# A nanobody against a MurR/RpiR family regulator

The target was a MurR/RpiR family transcriptional regulator from Lactobacillus taiwanensis, possibly a single domain of it. The site was a mostly helical surface mixing hydrophobic and acidic side chains.

Target sequence: MENIIDKIYGQLNKMLASDQKIGKTIIEDPVKVMNVTIFHLAKRAEVSDASITRFCRNLSLSDFHELKIMLAQSVGRRESESLKKYLRMICKLH

Starting nanobody: QVQLVESGGGLVQPGRSLRLSCAASGYDYIIILMAWYRQAPGKQRELVASIISSGNTMYADSVKGRFTISRDNGKNTVYLQMNSLKPEDTAVYYCNVNFTDYWGQGTQVTVSS

This is the structural model for those sequences.
């Protein structure tokens, strides 16, 4: 199974400028992206909320919630206990 | 405090090889991506090559086939093997982690006959 960070990286040089900004923001700190709203991510990446939704769909994800789940799966086990609790919460919502 | 320490630069003749190294320390987040940038006098810093933790790589068109990026995940260290060096490769080379704004001092590479 390809993890979502690998997928983002592999497409990065082919993305439009707004998608590149989102992809780089995610790679910079994926743990932070898992913990913020779509509005916060859009502000941080300097794009619109709609750009985030399109970015997710261009990665074959339904929405930002699914992106968060995929990021959590990619980050691994060395994260804080807070991250582990967040992962359990996301899994229960599915 | 994040530290990026580049090494391995030098003065070489065209057609020769150099191997650069960079060790990253003090970075509290997961290092997903490591990269090499270069900056020639009077020019903007440009991405030369990058590698993510899974081993996938990207290269600038100007260095494809001549440069190879690799990493040692256990040591948070990235390497750049530079073969068939050209005068236009002359620059200060910087490593980077995760596309952040953290930069080290860089290592000078000079290719001159």
């Amino acid at each position: 199974m390809e993890n979502i960070i690998d997928k983002i990286y592999g497409q990065l040089n082919k993305m439009l400028a707004s998608d590149q900004k989102i992809g780089k923001t995610i790679i910079e700190d994926p743990v932070k992206v898992m913990n913020v709203t779509i509005f916060h991510l859009a502000k941080r990446a300097e794009v619109s909320d709609a750009s985030i939704t399109r970015f997710c769909r261009n990665l074959s994800l339904s929405d930002f919630h699914e992106l968060k789940i995929m990021l959590a799966q990619s980050v691994g086990r060395r994260e804080s206990e807070s991250l582990k609790k967040y992962l359990r919460m996301i899994c229960k919502l599915h | 405090q994040v530290q990026l320490v580049e090494s391995g630069g030098g003065l070489v003749q065209p057609g020769r090889s150099l191997r650069l190294s960079c060790a990253a320390s003090g970075y509290d987040y997961i290092i997903i991506l490591m990269a090499w940038y270069r900056q020639a006098p009077g020019k903007q810093r440009e991405l030369v090559a990058s590698i993510i933790s899974s081993g996938n790589t990207m290269y600038a068109d100007s260095v494809k086939g001549r440069f190879t990026i690799s990493r040692d995940n256990g040591k948070n260290t990235v390497y750049l093997q530079m073969n068939s060096l050209k005068p236009e490769d002359t620059a200060v080379y910087y490593c980077n982690v995760n596309f952040t704004d953290y930069w080290g001092q860089g290592t000078q590479v000079t290719v001159s006959s």

Numbering is sequential along each chain, with no antibody scheme applied. All structures and binding effects here were computed, and none was measured.

At the start, the binder's CDR2 gathered around target Asp6 and Tyr9. CDR1 lay against target Ile5, Asp29, Pro30 and Val75, and CDR3 against target Leu12, Lys24, Ile27 and Glu28. Each round made swaps in the reference, the best design so far, initially this nanobody.

## CDR2 around target Tyr9

Once S50A and I51L were made in round 1, the predicted interaction was severely undermined. Binder Ser50 had packed against and hydrogen-bonded to target Tyr9, which binder Ile51 only grazed. The variant had no reliable pose. Losing the serine hydroxyl was a plausible cause, though the swaps were not separated.

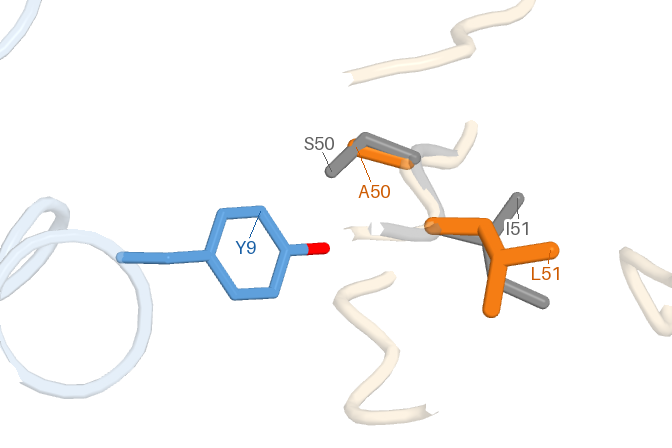
S50A and I51L near target Tyr9, overlaid on the earlier pose, with old side chains gray, new ones orange and target residues blue. Each close-up shows one of several predicted models, with close polar atoms joined by dashes; only those that persist from model to model count as bonds in the text.

After S50Y and N98D in round 2, the modelled interface was far less stable, with no dependable placement. A bulky ring may have crowded target Tyr9, while the new aspartate brought negative charge to where binder Asn98 had rested on target Glu28.

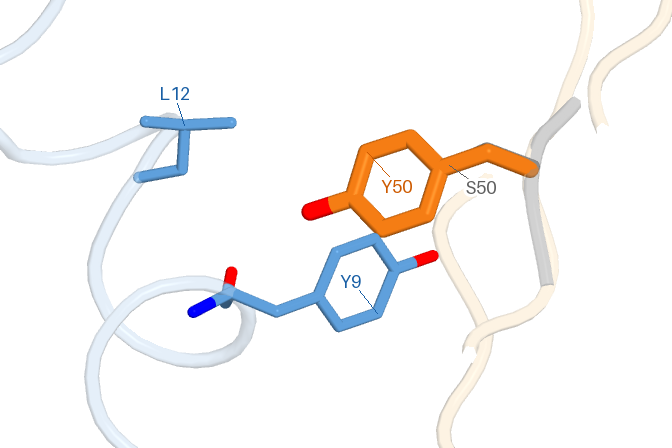
S50Y on the earlier pose, with target Tyr9 and Leu12.

Round 3 tried N56F, and the predicted effect was strongly unfavorable. Binder Asn56 had leaned on target Tyr9, but with phenylalanine no convincing complex formed. This edge of the site probably had little room for a large ring.

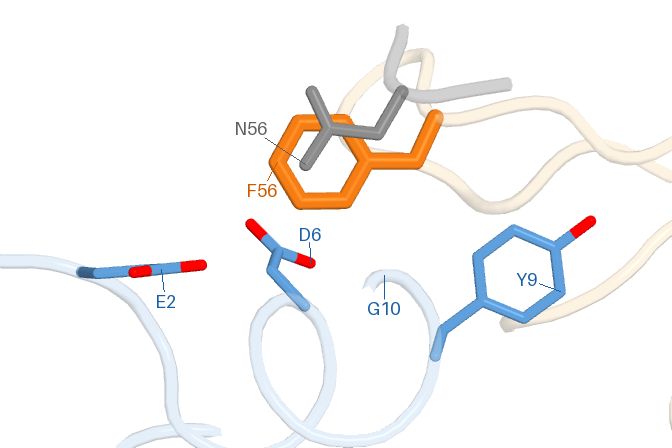
N56F with target Glu2, Asp6, Tyr9 and Gly10.

The I52L variant of round 4 was predicted to bind far worse. Binder Ile52 had sat against target Asp6 and Tyr9, and merely moving the side chain's branch point left the pose uncertain. The contacts did not explain so large an effect.

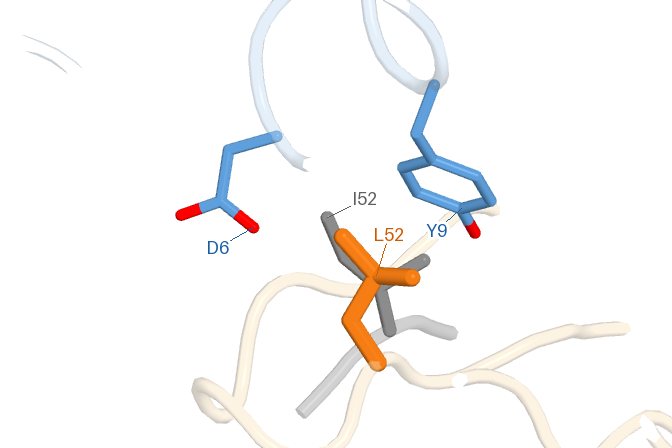
I52L beside target Asp6 and Tyr9.

## CDR3 and the neighboring loops

Versus the reference, round 5's S54E, F99L and T100L were expected to bind much worse. Binder Ser54 had hydrogen-bonded to target Asp6, Phe99 had covered target Leu12, Lys24 and Ile27, and Thr100 had touched target Glu28. No trustworthy pose remained. Glutamate could have repelled Asp6, and leucine offers less surface than phenylalanine, but neither effect was isolated.

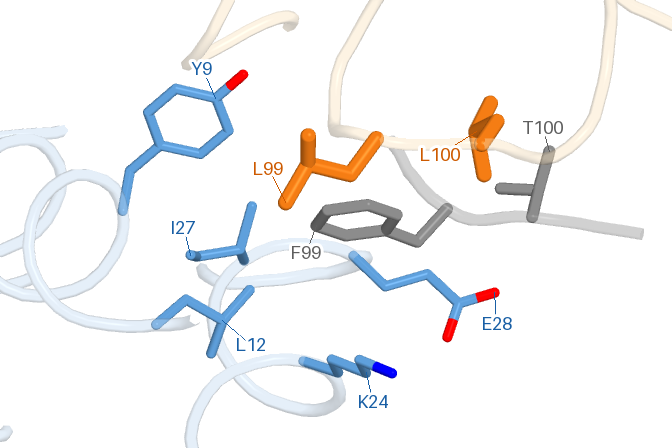
F99L and T100L with target Tyr9, Leu12, Lys24, Ile27 and Glu28.

With I32V and N98F in round 6, predicted binding worsened sharply, and the binder could not be placed with confidence. The first swap trimmed a side chain resting on target Ile5 and Pro30. The second replaced a polar amide beside target Glu28 with a large nonpolar ring, perhaps the harder change to accommodate.

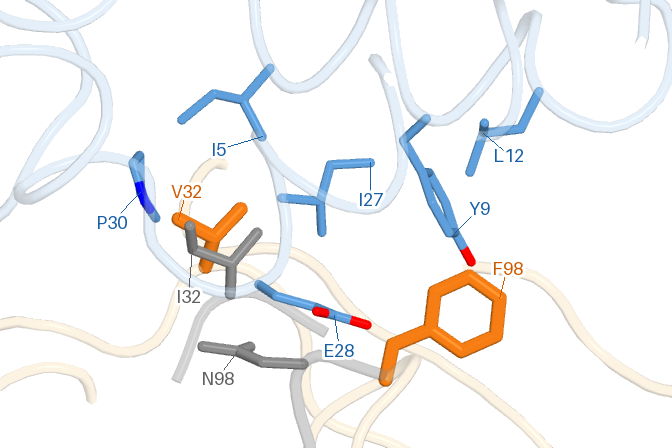
I32V and N98F with target Ile5, Ile27, Glu28 and Pro30.

## The tip and base of CDR2

Once I52L and S53L were made together in round 7, the predicted interaction was strengthened, and this became the reference. Binder Leu52 still lay against target Asp6 and Tyr9, while position 53 had no persistent contact before or after. Binder Asn56 traded its packing on target Tyr9 for a hydrogen bond to Asp6, binder Phe99 reached Tyr9, and the backbone hydrogen bonds of binder Ser50 and Met58 with Tyr9 disappeared. Since I52L alone had fared badly, S53L made the difference in this pairing, perhaps by resettling the loop.

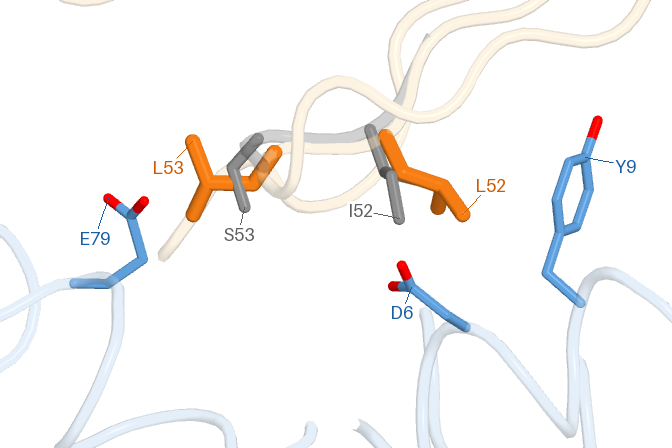
I52L and S53L with target Asp6, Tyr9 and Glu79, the old binder overlaid on the new pose.

After L52T and L53I in round 8, the computed interface was much less stable, with no credible pose. Threonine offered less hydrophobic surface to target Asp6 and Tyr9, and both new residues branch close to the backbone, which may have strained the loop.

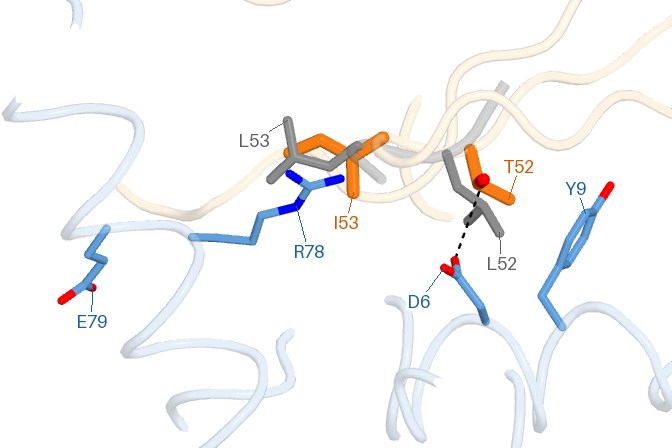
L52T and L53I with target Asp6, Tyr9, Arg78 and Glu79.

Round 9 made S50H alone, and its predicted effect was heavily unfavorable. Binder Ser50 had still been hydrogen-bonded and packed to target Tyr9, and histidine gave no settled complex. Together with the alanine and tyrosine variants, this suggested a position needing both small size and a polar group.

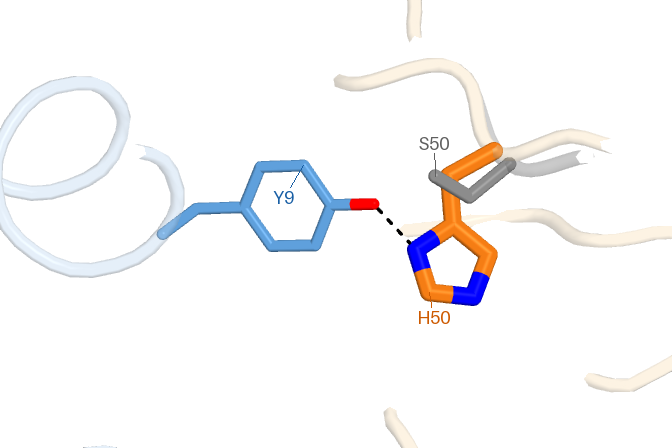
S50H beside target Tyr9.

## The acidic edge at target Glu28 and Asp29

The Y29L and N56G variant of round 10 was predicted to bind about as well as the reference, which was retained. Binder Leu29 rested on target Asp29 as the tyrosine had, while glycine gave up binder Asn56's hydrogen bond to target Asp6. Neither the ring nor that bond seemed essential, although the swaps could have offset each other.

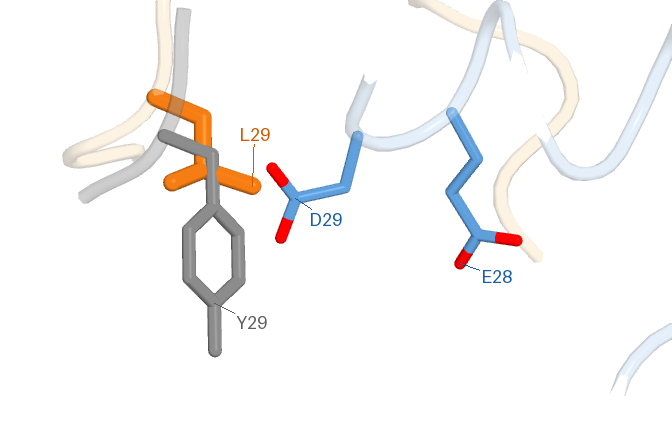
Y29L with target Glu28 and Asp29.

Versus the reference, N98D in round 11 was expected to bind far worse. Binder Asn98 had packed on target Glu28 and hydrogen-bonded to the backbone of target Ile27 and Glu28, whereas the variant found no reliable pose. Aspartate has nearly the same shape, so the likely causes were the lost amide donor and a negative charge facing an acidic patch.

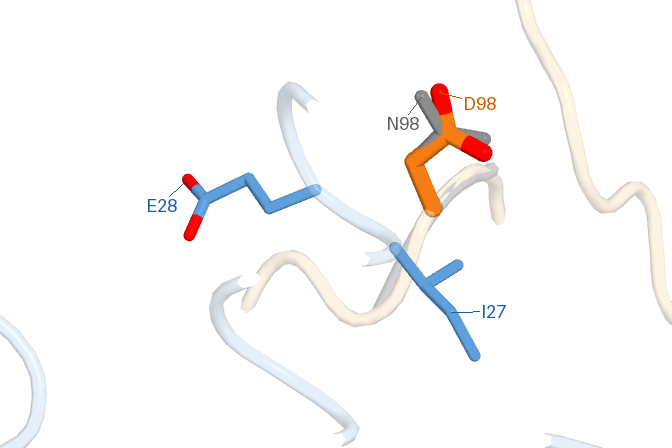
N98D on the earlier pose, with target Ile27 and Glu28.

With Y29R in round 12, predicted binding improved, making a new reference. Binder Arg29 kept the tyrosine's packing on target Asp29 and added a salt bridge to target Glu28. Its long, positively charged side chain apparently complemented these acids as neutral residues could not.

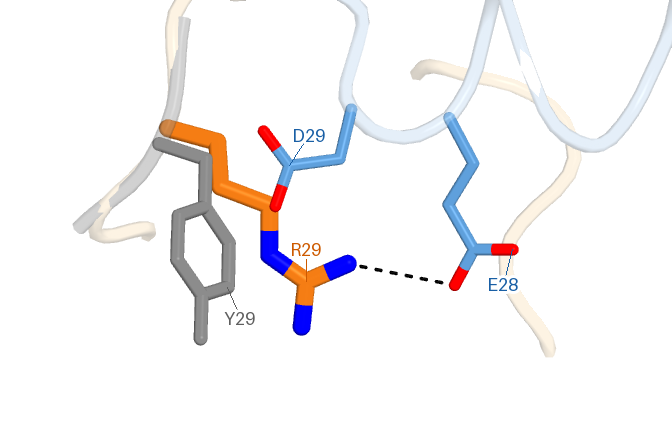
Y29R with target Glu28 and Asp29.

## The hydrophobic patch and its rim

Once D101G was made in round 13, the predicted interaction was weakened. Neither residue at binder position 101 held a lasting target contact. Yet binder Phe99 lost its packing on target Tyr9, while binder Ser50, Asn56 and Met58 regained their earlier contacts with it. The effect was presumably indirect, perhaps through a looser CDR3.

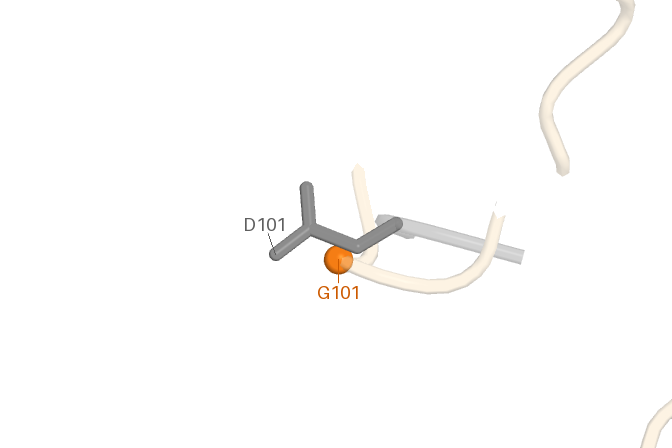
D101G, with no target residue close enough to be drawn.

After I32V, T100S and D101G in round 14, the modelled interface was more stable, and all three were carried into the reference. Binder Val32 kept the isoleucine's contacts with target Ile5, Ile27 and Pro30, Ser100 let go of target Glu28, and Gly101 stayed clear of the target. Binder Ile30 picked up packing on target Val75. Smaller side chains may have let the loops seat better. D101G had been unfavorable alone, so the gain needed at least one of the other swaps.

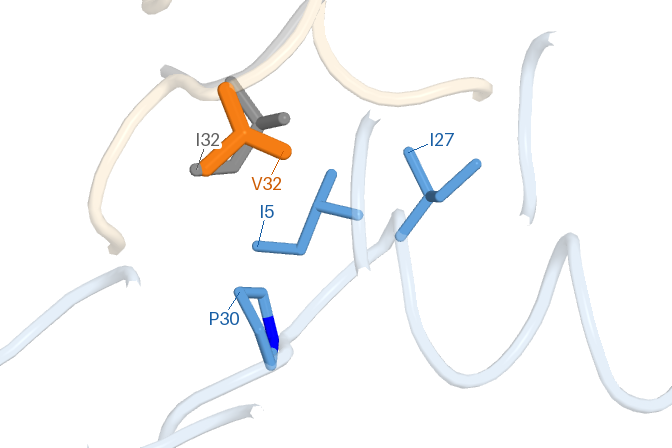
I32V with target Ile5, Ile27 and Pro30.

Round 15 combined Y27F, L53D and N98M, with a strongly unfavorable predicted effect and no dependable pose. Binder Tyr27 had hydrogen-bonded to the backbone of target Glu28, and binder Asn98 to that of target Ile27 and Glu28, so the swaps removed both polar groups. Binder Leu53 had by now come to pack on target Arg78, with a backbone hydrogen bond as well. Aspartate might have paired with that arginine, but any benefit was hidden in the combination.

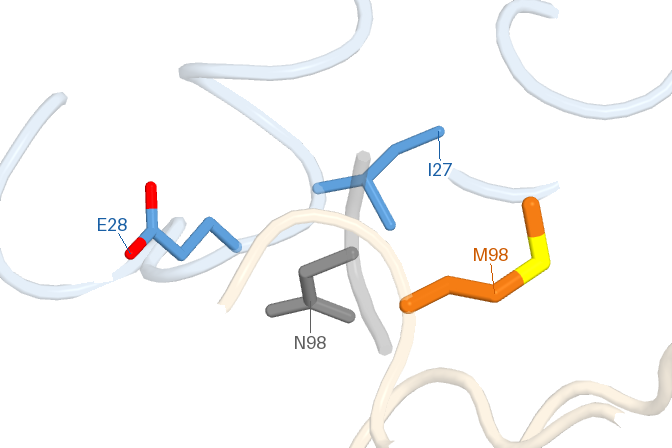
N98M with target Ile27 and Glu28.

## CDR2 over target Asp6

The L52G and S54R variant of round 16 was predicted to bind far worse, in a shifted pose. Binder Leu52 had covered target Asp6 and Tyr9, whereas glycine only brushed Asp6. Binder Arg54 lay against target Asn3 and Asp6 without forming a salt bridge or keeping the serine's hydrogen bond, and binder Asn56's hydrogen bond to Asp6 became simple packing. Opposite charge apparently could not make up for the lost fit.

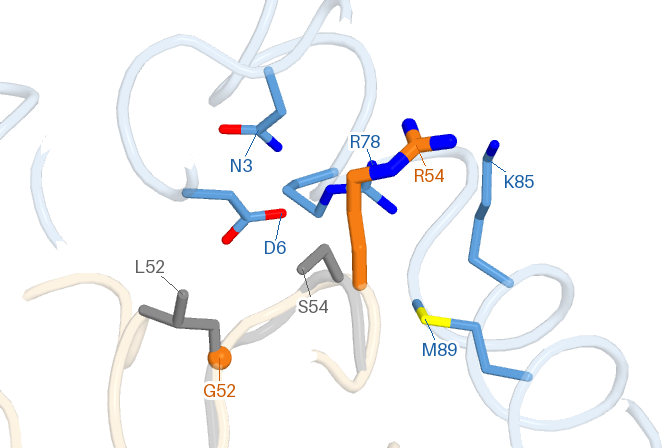
L52G and S54R with target Asn3, Asp6 and Arg78, the old binder overlaid on the new pose.

Versus the reference, L52F and S54I in round 17 were expected to bind much worse, and no convincing complex emerged. Phenylalanine may have overfilled the space by target Asp6 and Tyr9, and isoleucine lacked the hydroxyl that binder Ser54 had offered to Asp6.

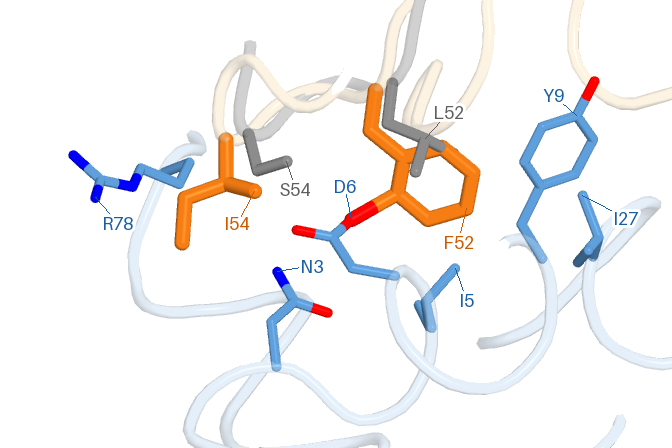
L52F and S54I with target Ile5, Asp6, Tyr9 and Arg78.

## What the target wants

The best design was that of round 14, carrying Y29R, I32V, I52L, S53L, T100S and D101G. It was predicted to bind far better than the start, with a confidently modelled interface.

Final nanobody: QVQLVESGGGLVQPGRSLRLSCAASGYDRIIVLMAWYRQAPGKQRELVASILLSGNTMYADSVKGRFTISRDNGKNTVYLQMNSLKPEDTAVYYCNVNFSGYWGQGTQVTVSS

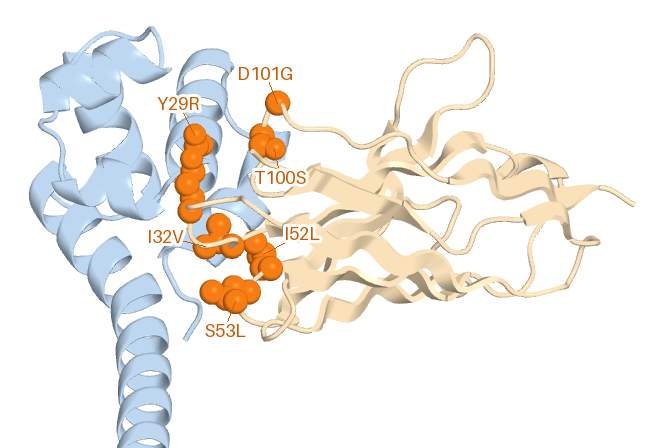
The final complex, with the target pale blue, the binder pale orange and side chains that differ from the start as orange spheres.

The predictions favored enclosing target Tyr9 with binder Leu33, Leu52, Met58 and Phe99, alongside a small hydrogen-bonding Ser50. Leu52 was favored only when paired with Leu53, which ended up against target Arg78. Binder Ile30 and Val32 supplied aliphatic cover for the patch formed by target Ile5, Ile27, Pro30 and Val75.

At the acidic edge, the models favored binder Arg29, which finally formed salt bridges with both target Glu28 and Asp29, with binder Tyr27 and Asn98 bonding to the nearby backbone. Target Asp6 was met by small, neutral hydrogen-bonding residues, binder Ser54 and Asn56, of which the latter seemed more dispensable.

The clearest things to avoid, by these predictions, were a ring at binder position 50 or 56 and an acid at 98. Replacing Ser54, or changing Leu52 for a much smaller or larger residue, also looked unfavorable, though only combinations tested this. Swaps that fared badly in one setting sometimes belonged to a better design in another, so each needed judging alongside its neighbors.